The target was an addiction module antidote protein of the HigA family from Pseudomonadota, the antitoxin of a bacterial toxin-antitoxin pair. Its site comprised helices and connecting loops rich in arginine, with hydrophobic side chains among the positive charges.

Target sequence: MPKTSRSSTITEPGSASAGFGPAIHPGEILREDYLVPLRLTPYALAKRLRVPRTRIERLAAGRTSVTADTALRLARFFGTTPQFWMNMQASHDLAVAAAATKEELEAIRALEQAA

Starting antibody Fv: VH: EVQLVESGGGLVQPGGSLRLSCAASGFTISKYWMNWVRQAPGKGLEWVGEIEKDKGIDTTHYAESVKGRFTISRDDSKNSLYLQMNSLKTEDTAVYYCARDSIPLGTLNPADDYIHPWGQGTTVTVSS VL: DIVMTQTPLSLSVTPGQPASISCKSSQSLEILGVINALNWVLQKPGQSPQRLIYEGSNRDSGVPDRFSGSGSGTDFTLKISRVEAEDVGVYYCMQDYNDWTFGQGTKLEIK

Modelled complex:
Amino acid sequence: MPKTSRSSTITEPGSASAGFGPAIHPGEILREDYLVPLRLTPYALAKRLRVPRTRIERLAAGRTSVTADTALRLARFFGTTPQFWMNMQASHDLAVAAAATKEELEAIRALEQAA
Amino acid sequence: EVQLVESGGGLVQPGGSLRLSCAASGFTISKYWMNWVRQAPGKGLEWVGEIEKDKGIDTTHYAESVKGRFTISRDDSKNSLYLQMNSLKTEDTAVYYCARDSIPLGTLNPADDYIHPWGQGTTVTVSS
Amino acid sequence: DIVMTQTPLSLSVTPGQPASISCKSSQSLEILGVINALNWVLQKPGQSPQRLIYEGSNRDSGVPDRFSGSGSGTDFTLKISRVEAEDVGVYYCMQDYNDWTFGQGTKLEIK
Repeated sequence: MPKTSRSSTITEPGSASAGFGPAIHPGEILREDYLVPLRLTPYALAKRLRVPRTRIERLAAGRTSVTADTALRLARFFGTTPQFWMNMQASHDLAVAAAATKEELEAIRALEQAA
Repeated sequence: EVQLVESGGGLVQPGGSLRLSCAASGFTISKYWMNWVRQAPGKGLEWVGEIEKDKGIDTTHYAESVKGRFTISRDDSKNSLYLQMNSLKTEDTAVYYCARDSIPLGTLNPADDYIHPWGQGTTVTVSS
Repeated sequence: DIVMTQTPLSLSVTPGQPASISCKSSQSLEILGVINALNWVLQKPGQSPQRLIYEGSNRDSGVPDRFSGSGSGTDFTLKISRVEAEDVGVYYCMQDYNDWTFGQGTKLEIK
């Protein structure tokens, strides 16, 4: 099985706002670390996962999020955890949202506690 | 008993249209990839296209030789698959089969059948 | 598109003798090193096609054990250990790795 971890500051410069990690879509990992190295088409994977071909195509293209259902099926098939896929999706979503709403988030005062 | 029965074949002139039907029994057609395959007289088998259900909507894929002229559809209430053939050419002359994929869509238990049923075929002749 | 090439295209066999049919694909049909998206289909005279072998080597229910499939990747073989009269027909390999594609067919006849 291909390595599932990707960490490189070179691959993410300028992809996320300051203070957040790389904005790697789980579809990129599916495509680059699983489909391409294993020479696996979206059709072939979809049939084994028992899901429509278009679900895999859209995910691999980064056009849709990985859902819990898809994460469970990918984990079963590739021998990962479902959390591997869900955590990548969460990290990606946070990075994108943080970049899009930075000024609004900075306007929210943090809860202060008496020491 | 799992069965597929094609109908609607006949003689048609080039440029004409014809609609084939495939009635399924013994299984629910929407739970599987369904395929059309044809066989020209004296020739081998040629895949025509497939249909599957994606989020309640039918999604289709076609062989390049029929793309834009043929349309696959189904009617879940009649458990039936259809092939609409337009702009027919003499090279479309063939026996047309419907066939079910053995791998179902969605979650099924491991005891589900692995059968790969084919219908008996219906003959389409395109000639002037 | 995945091209499937069968050899031979015709085969005459004395009853009781073995037969072997080769199928080569233009690209690997192997999934995860263990699953081969390769099927063998028989069309007996005057009948619809019926699948005999799936995933390279698994016999469908009711298929006699004299039929065996082997190979992986791009090279596959169907063997009949002892040909019987009921085995006459045209044998196709079929890939289901990406859509369906059939080989040209191998016509098996009794000598």

Every structure and binding outcome described here was computed rather than measured. Numbering is sequential along each chain; antibody residues are marked heavy or light, and all others belong to the target.

In the starting model, heavy Glu50 and light Asp99 formed salt bridges with Arg53, heavy Asp101 and light Asp96 with Lys47, and light Glu55 with Arg48. CDR-H3 lay along Arg50 to Pro52, while CDR-L1 and CDR-L3 covered Leu38 to Thr41. Each design was made from, and compared with, the best one so far, called the baseline.

Heavy I103Y/G106F ranked better than the start and became the baseline. Heavy Ile103 had rested against Lys47 and Arg50; the tyrosine lay against Lys47 and Arg48, hydrogen bonding to the latter. Heavy Phe106 kept the glycine's backbone hydrogen bond with Arg50 and added packing against Val51 and Pro52. Covering this nonpolar patch with a ring plausibly helped, although neither substitution was tested alone.

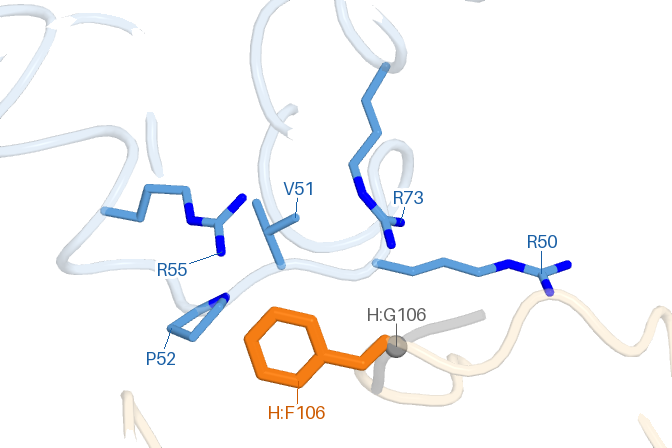
Heavy G106F, with the old residue in gray, the new one in orange, and target Arg50, Val51, Pro52, Arg55 and Arg73 in blue. Throughout, dashed lines are the polar contacts of just the one model drawn; only those that persist from model to model count as bonds in the text.

Heavy T107N with light D96G was computed to be strongly unfavorable. In the baseline, heavy Thr107 hydrogen bonded to Arg50 through its backbone, and light Asp96 only grazed Tyr43. The design could not be placed reliably on the target. Those modest contacts do not explain so large a loss, though glycine may have loosened CDR-L3.

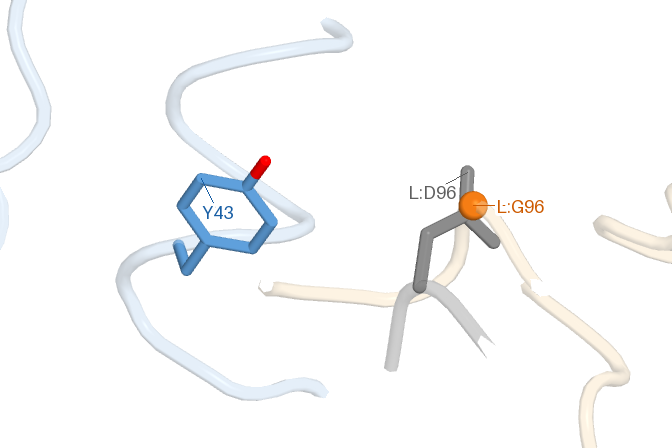
Light D96G beside target Tyr43.

Light S28Y/I31E ranked far worse. The backbone of light Ser28 had bonded to Arg39, and light Ile31 had leaned on Leu40. No dependable complex emerged to show new contacts, but a carboxylate is a poor partner for leucine, and the bulky tyrosine may also have disturbed CDR-L1.

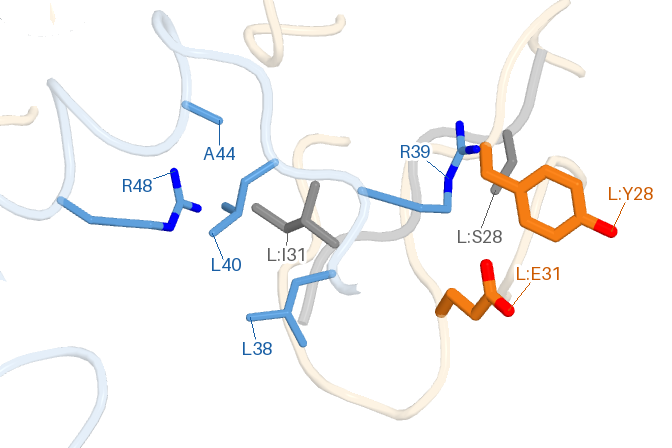
Light S28Y/I31E overlaid on the baseline pose, near target Leu38, Arg39 and Leu40.

For heavy W33Q/T107W, the computed result was very unfavorable. Heavy Trp33 had spread across Ala46, Lys47, Arg50 and Val51, while heavy Thr107 held Arg50 through its backbone. The resulting binding mode was uncertain, so the cause could have been the ring removed from CDR-H1, the ring added to CDR-H3, or both.

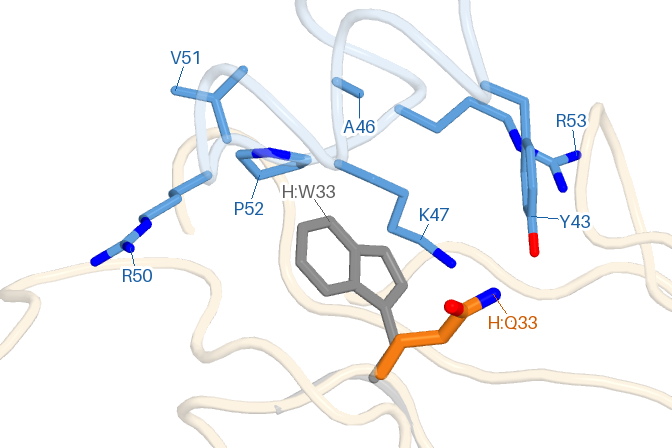
Heavy W33Q superimposed on the baseline pose, with target residues including Ala46, Lys47, Arg50 and Val51.

Pairing heavy P104W with light N98F gave a design that ranked much worse. Heavy Pro104 had sat against Arg50 and light Asn98 against Thr41. Large aromatics may not have fitted where these compact residues lay, but the model was too uncertain to confirm any crowding.

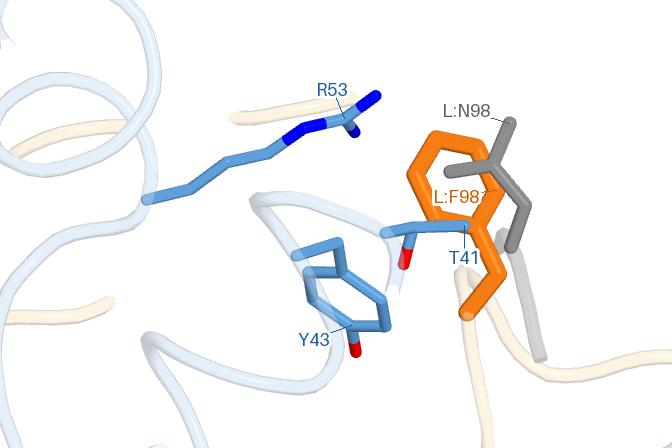
Light N98F with target Thr41, Tyr43 and Arg53.

Light S28E/I31W/N98L was computed to be highly unfavorable. The original residues had met Arg39, Leu40 and Thr41, respectively, and their replacements could not be positioned with confidence. Glutamate might seem a natural partner for Arg39, but light Ser28 bonded through its backbone, so a new side chain there need not have reached the arginine.

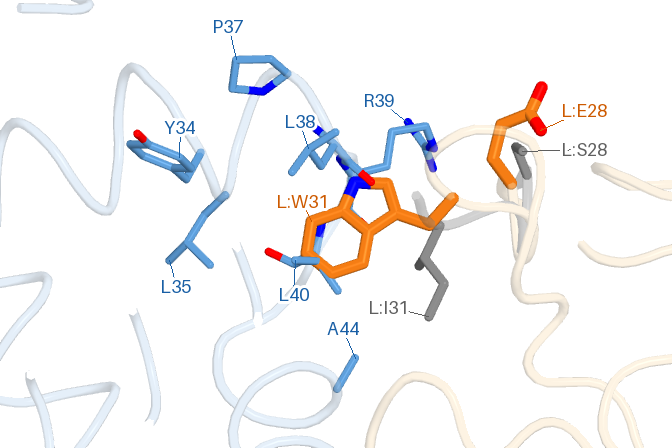
Light S28E/I31W laid onto the baseline pose, near target Pro37, Leu38, Arg39 and Leu40.

Heavy P110A with light Y97L/W100F ranked far worse than the baseline. Light Tyr97 had packed against and hydrogen bonded with Arg39 and Thr41, light Trp100 had bonded to Tyr43, and heavy Pro110 had no lasting target contact. The prediction gave no trustworthy arrangement. Leucine and phenylalanine lack the tyrosine hydroxyl and indole NH, so lost hydrogen bonds are a reasonable explanation, as is a change in CDR-H3 shape.

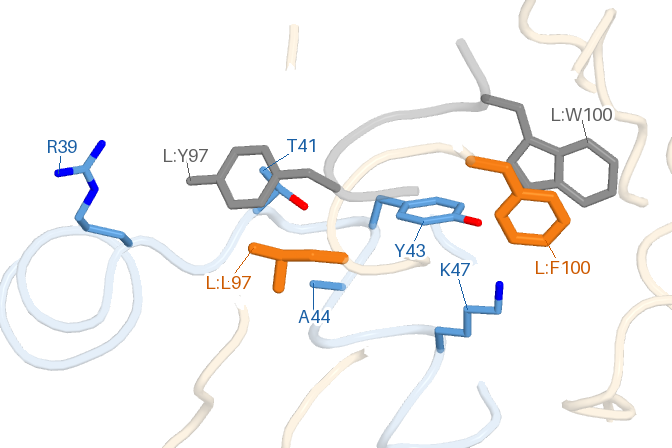
Light Y97L/W100F with target Arg39, Thr41, Tyr43, Ala44 and Lys47.

A much worse ranking followed from heavy F106R with light D96T. Heavy Phe106 had covered Val51 and Pro52, whereas light Asp96 merely brushed Tyr43. The new contacts were unresolved, but arginine would bring a positive charge to a nonpolar patch ringed by target arginines. Both designs that replaced light Asp96 fared badly, so that substitution may also have contributed.

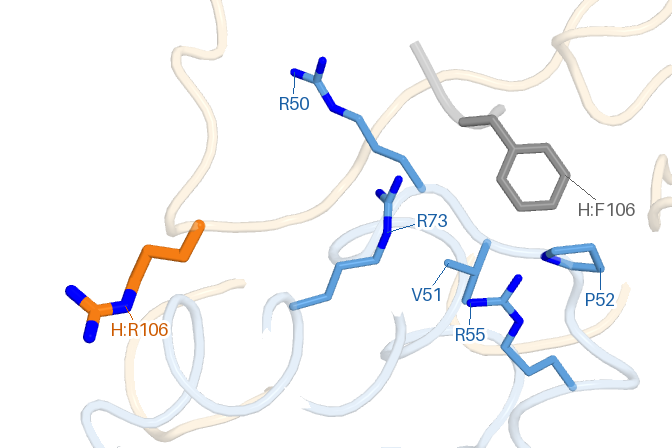
Heavy F106R overlaid on the baseline pose, among target Arg50, Val51, Pro52, Arg55 and Arg73.

Heavy E52D with light A37L/D99S was computed to be strongly favorable, and all three substitutions were carried forward. The shorter heavy Asp52 stayed against Pro52 but gave up the glutamate's hydrogen bonds to the backbone of Arg53 and Thr54. Light Leu37 just reached Ala44 and Arg48, where alanine had made no steady contact, and light Ser99 replaced a salt bridge to Arg53 with a hydrogen bond. Elsewhere, heavy Trp33 shifted from Arg50 and Val51 toward Tyr43, and heavy Tyr103 settled against Arg50. These exchanges do not readily explain the size of the gain; the smaller side chains may have eased crowding around Arg53.

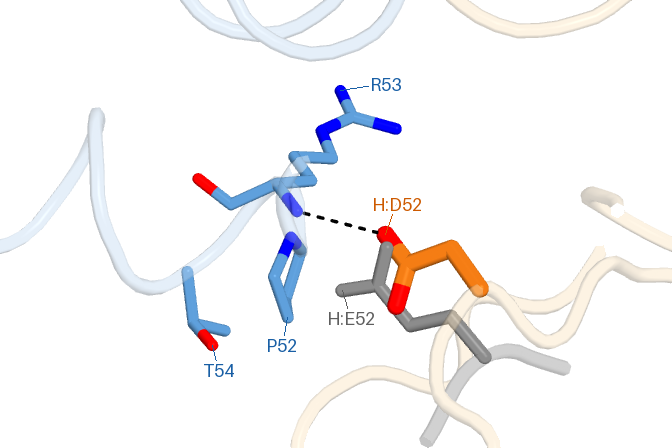
Heavy E52D next to target Pro52, Arg53 and Thr54.

Heavy W33L/P104K with light S99E ranked worse than this new baseline. Heavy Trp33 had contacted Tyr43, Ala46, Lys47 and Arg53, but leucine only skimmed Tyr43. Heavy Lys104 lost the proline's packing against Lys47 and Arg48 and added positive charge near a basic surface. Light Glu99 restored a salt bridge to Arg53, which apparently did not offset those losses.

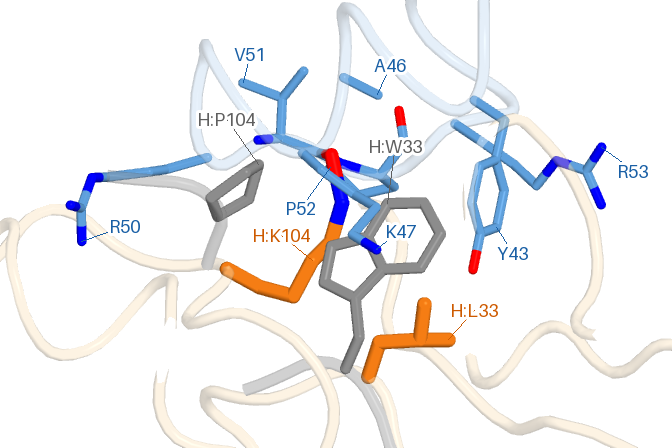
Heavy W33L/P104K with target residues including Tyr43, Ala46, Lys47 and Arg53.

With heavy D58E and light S99W, the ranking was essentially unchanged, and the baseline was kept. Neither acid at heavy position 58 engaged the target steadily. Light Trp99 traded the serine's hydrogen bond for packing against Tyr43 and Arg53, while heavy Trp33 lost Tyr43 and regained Arg50 and Val51. Gains and losses seemed to balance.

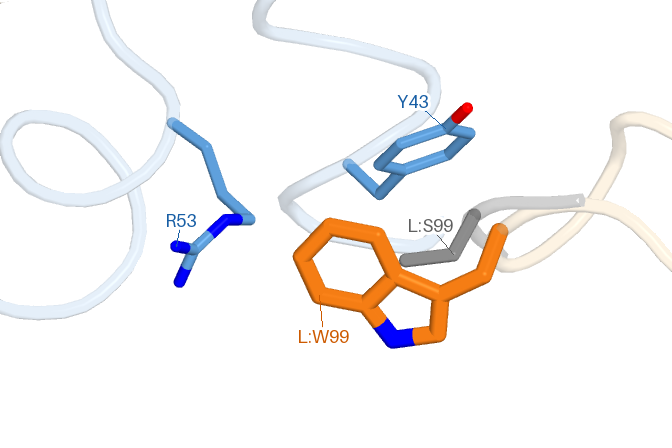
Light S99W alongside target Tyr43 and Arg53.

Heavy Y103V with light Y97D/N98V was computed to be very unfavorable. Heavy Tyr103 had lain against Arg50, light Tyr97 had held Arg39 and Thr41, and light Asn98 had hydrogen bonded to Arg53. No convincing complex was predicted. Losing both rings and the amide probably cost more than an aspartate near Arg39 could repay.

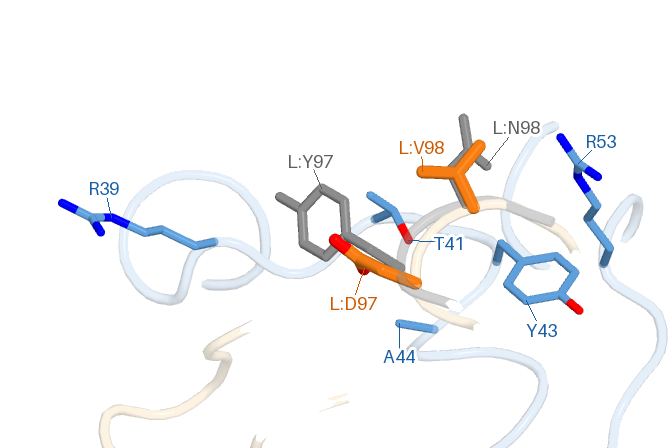
Light Y97D/N98V with target Arg39, Thr41, Tyr43, Ala44 and Arg53.

Heavy W33Q/A111P ranked better and was adopted as the baseline. Heavy Gln33 exchanged the tryptophan's broad packing for a hydrogen bond to Lys47, something the leucine side chain tried earlier could not offer. Heavy Pro111, like the alanine, had no steady target contact but may have stiffened CDR-H3. Heavy Leu105 regained packing against Val51 and Pro52, and heavy His61 gained a hydrogen bond to Glu57. The earlier poor result with heavy W33Q may therefore have reflected its partner, heavy T107W, or the different baseline.

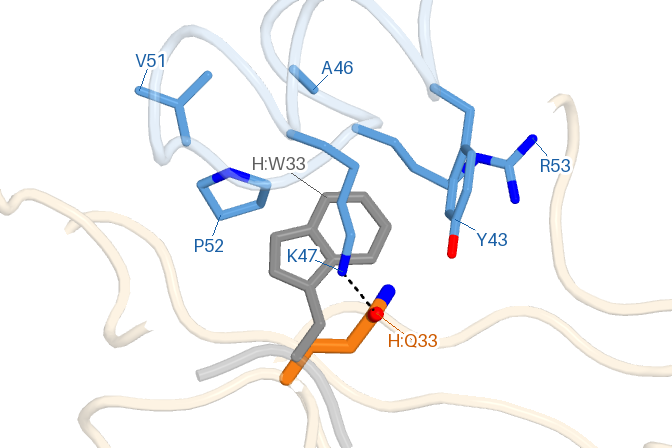
Heavy W33Q near target Tyr43, Ala46, Lys47 and Arg53.

Heavy D52M/D54M with light E30V ranked far worse. Both heavy aspartates had touched Pro52, heavy Asp54 had formed a salt bridge with Arg55, and the backbone of light Glu30 had bonded to Arg39. The design's placement was unreliable, but removing three acids likely weakened its charge complementarity with the site.

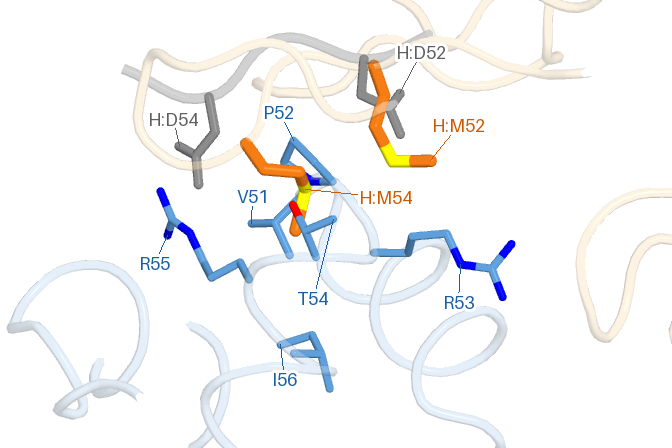
Heavy D52M/D54M superimposed on the baseline pose, beside target Val51 through Ile56.

The best design overall carried heavy W33Q/E52D/I103Y/G106F/A111P and light A37L/D99S. It ranked far better than the start, and its interface was predicted with confidence.

Final sequence: VH: EVQLVESGGGLVQPGGSLRLSCAASGFTISKYQMNWVRQAPGKGLEWVGEIDKDKGIDTTHYAESVKGRFTISRDDSKNSLYLQMNSLKTEDTAVYYCARDSYPLFTLNPPDDYIHPWGQGTTVTVSS VL: DIVMTQTPLSLSVTPGQPASISCKSSQSLEILGVINLLNWVLQKPGQSPQRLIYEGSNRDSGVPDRFSGSGSGTDFTLKISRVEAEDVGVYYCMQDYNSWTFGQGTKLEIK

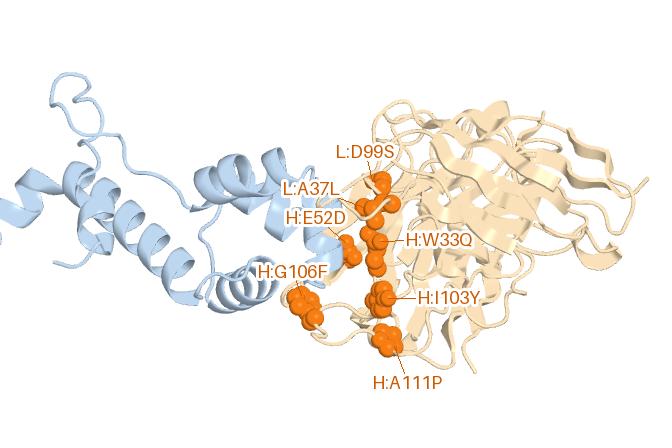
The final complex, with the target in pale blue, the antibody in pale orange and side chains that differ from the start as orange spheres.

Against this target, the predictions favored acids facing the basic side chains: heavy Glu50 at Arg53, heavy Asp54 at Arg55, heavy Asp101 at Lys47 and light Glu55 at Arg48. They also favored hydrophobic cover, with heavy Leu105 and Phe106 over Val51 and Pro52, and light Ile31 and Leu32 over the patch formed by Leu38, Leu40 and Phe77. Tyrosines at heavy 103 and light 97 suited packing against arginines. Neutral hydrogen bonding residues served at heavy 33 and light 98 and 99, although light 99 also tolerated tryptophan.

Because substitutions always came in groups, the cautions are tentative. The predictions disfavored charges on the hydrophobic patches, new basic residues in CDR-H3, removal of the CDR-H2 acids, replacement of light Asp96 or Tyr97, and bulky aromatics at heavy 104, heavy 107 or light 98.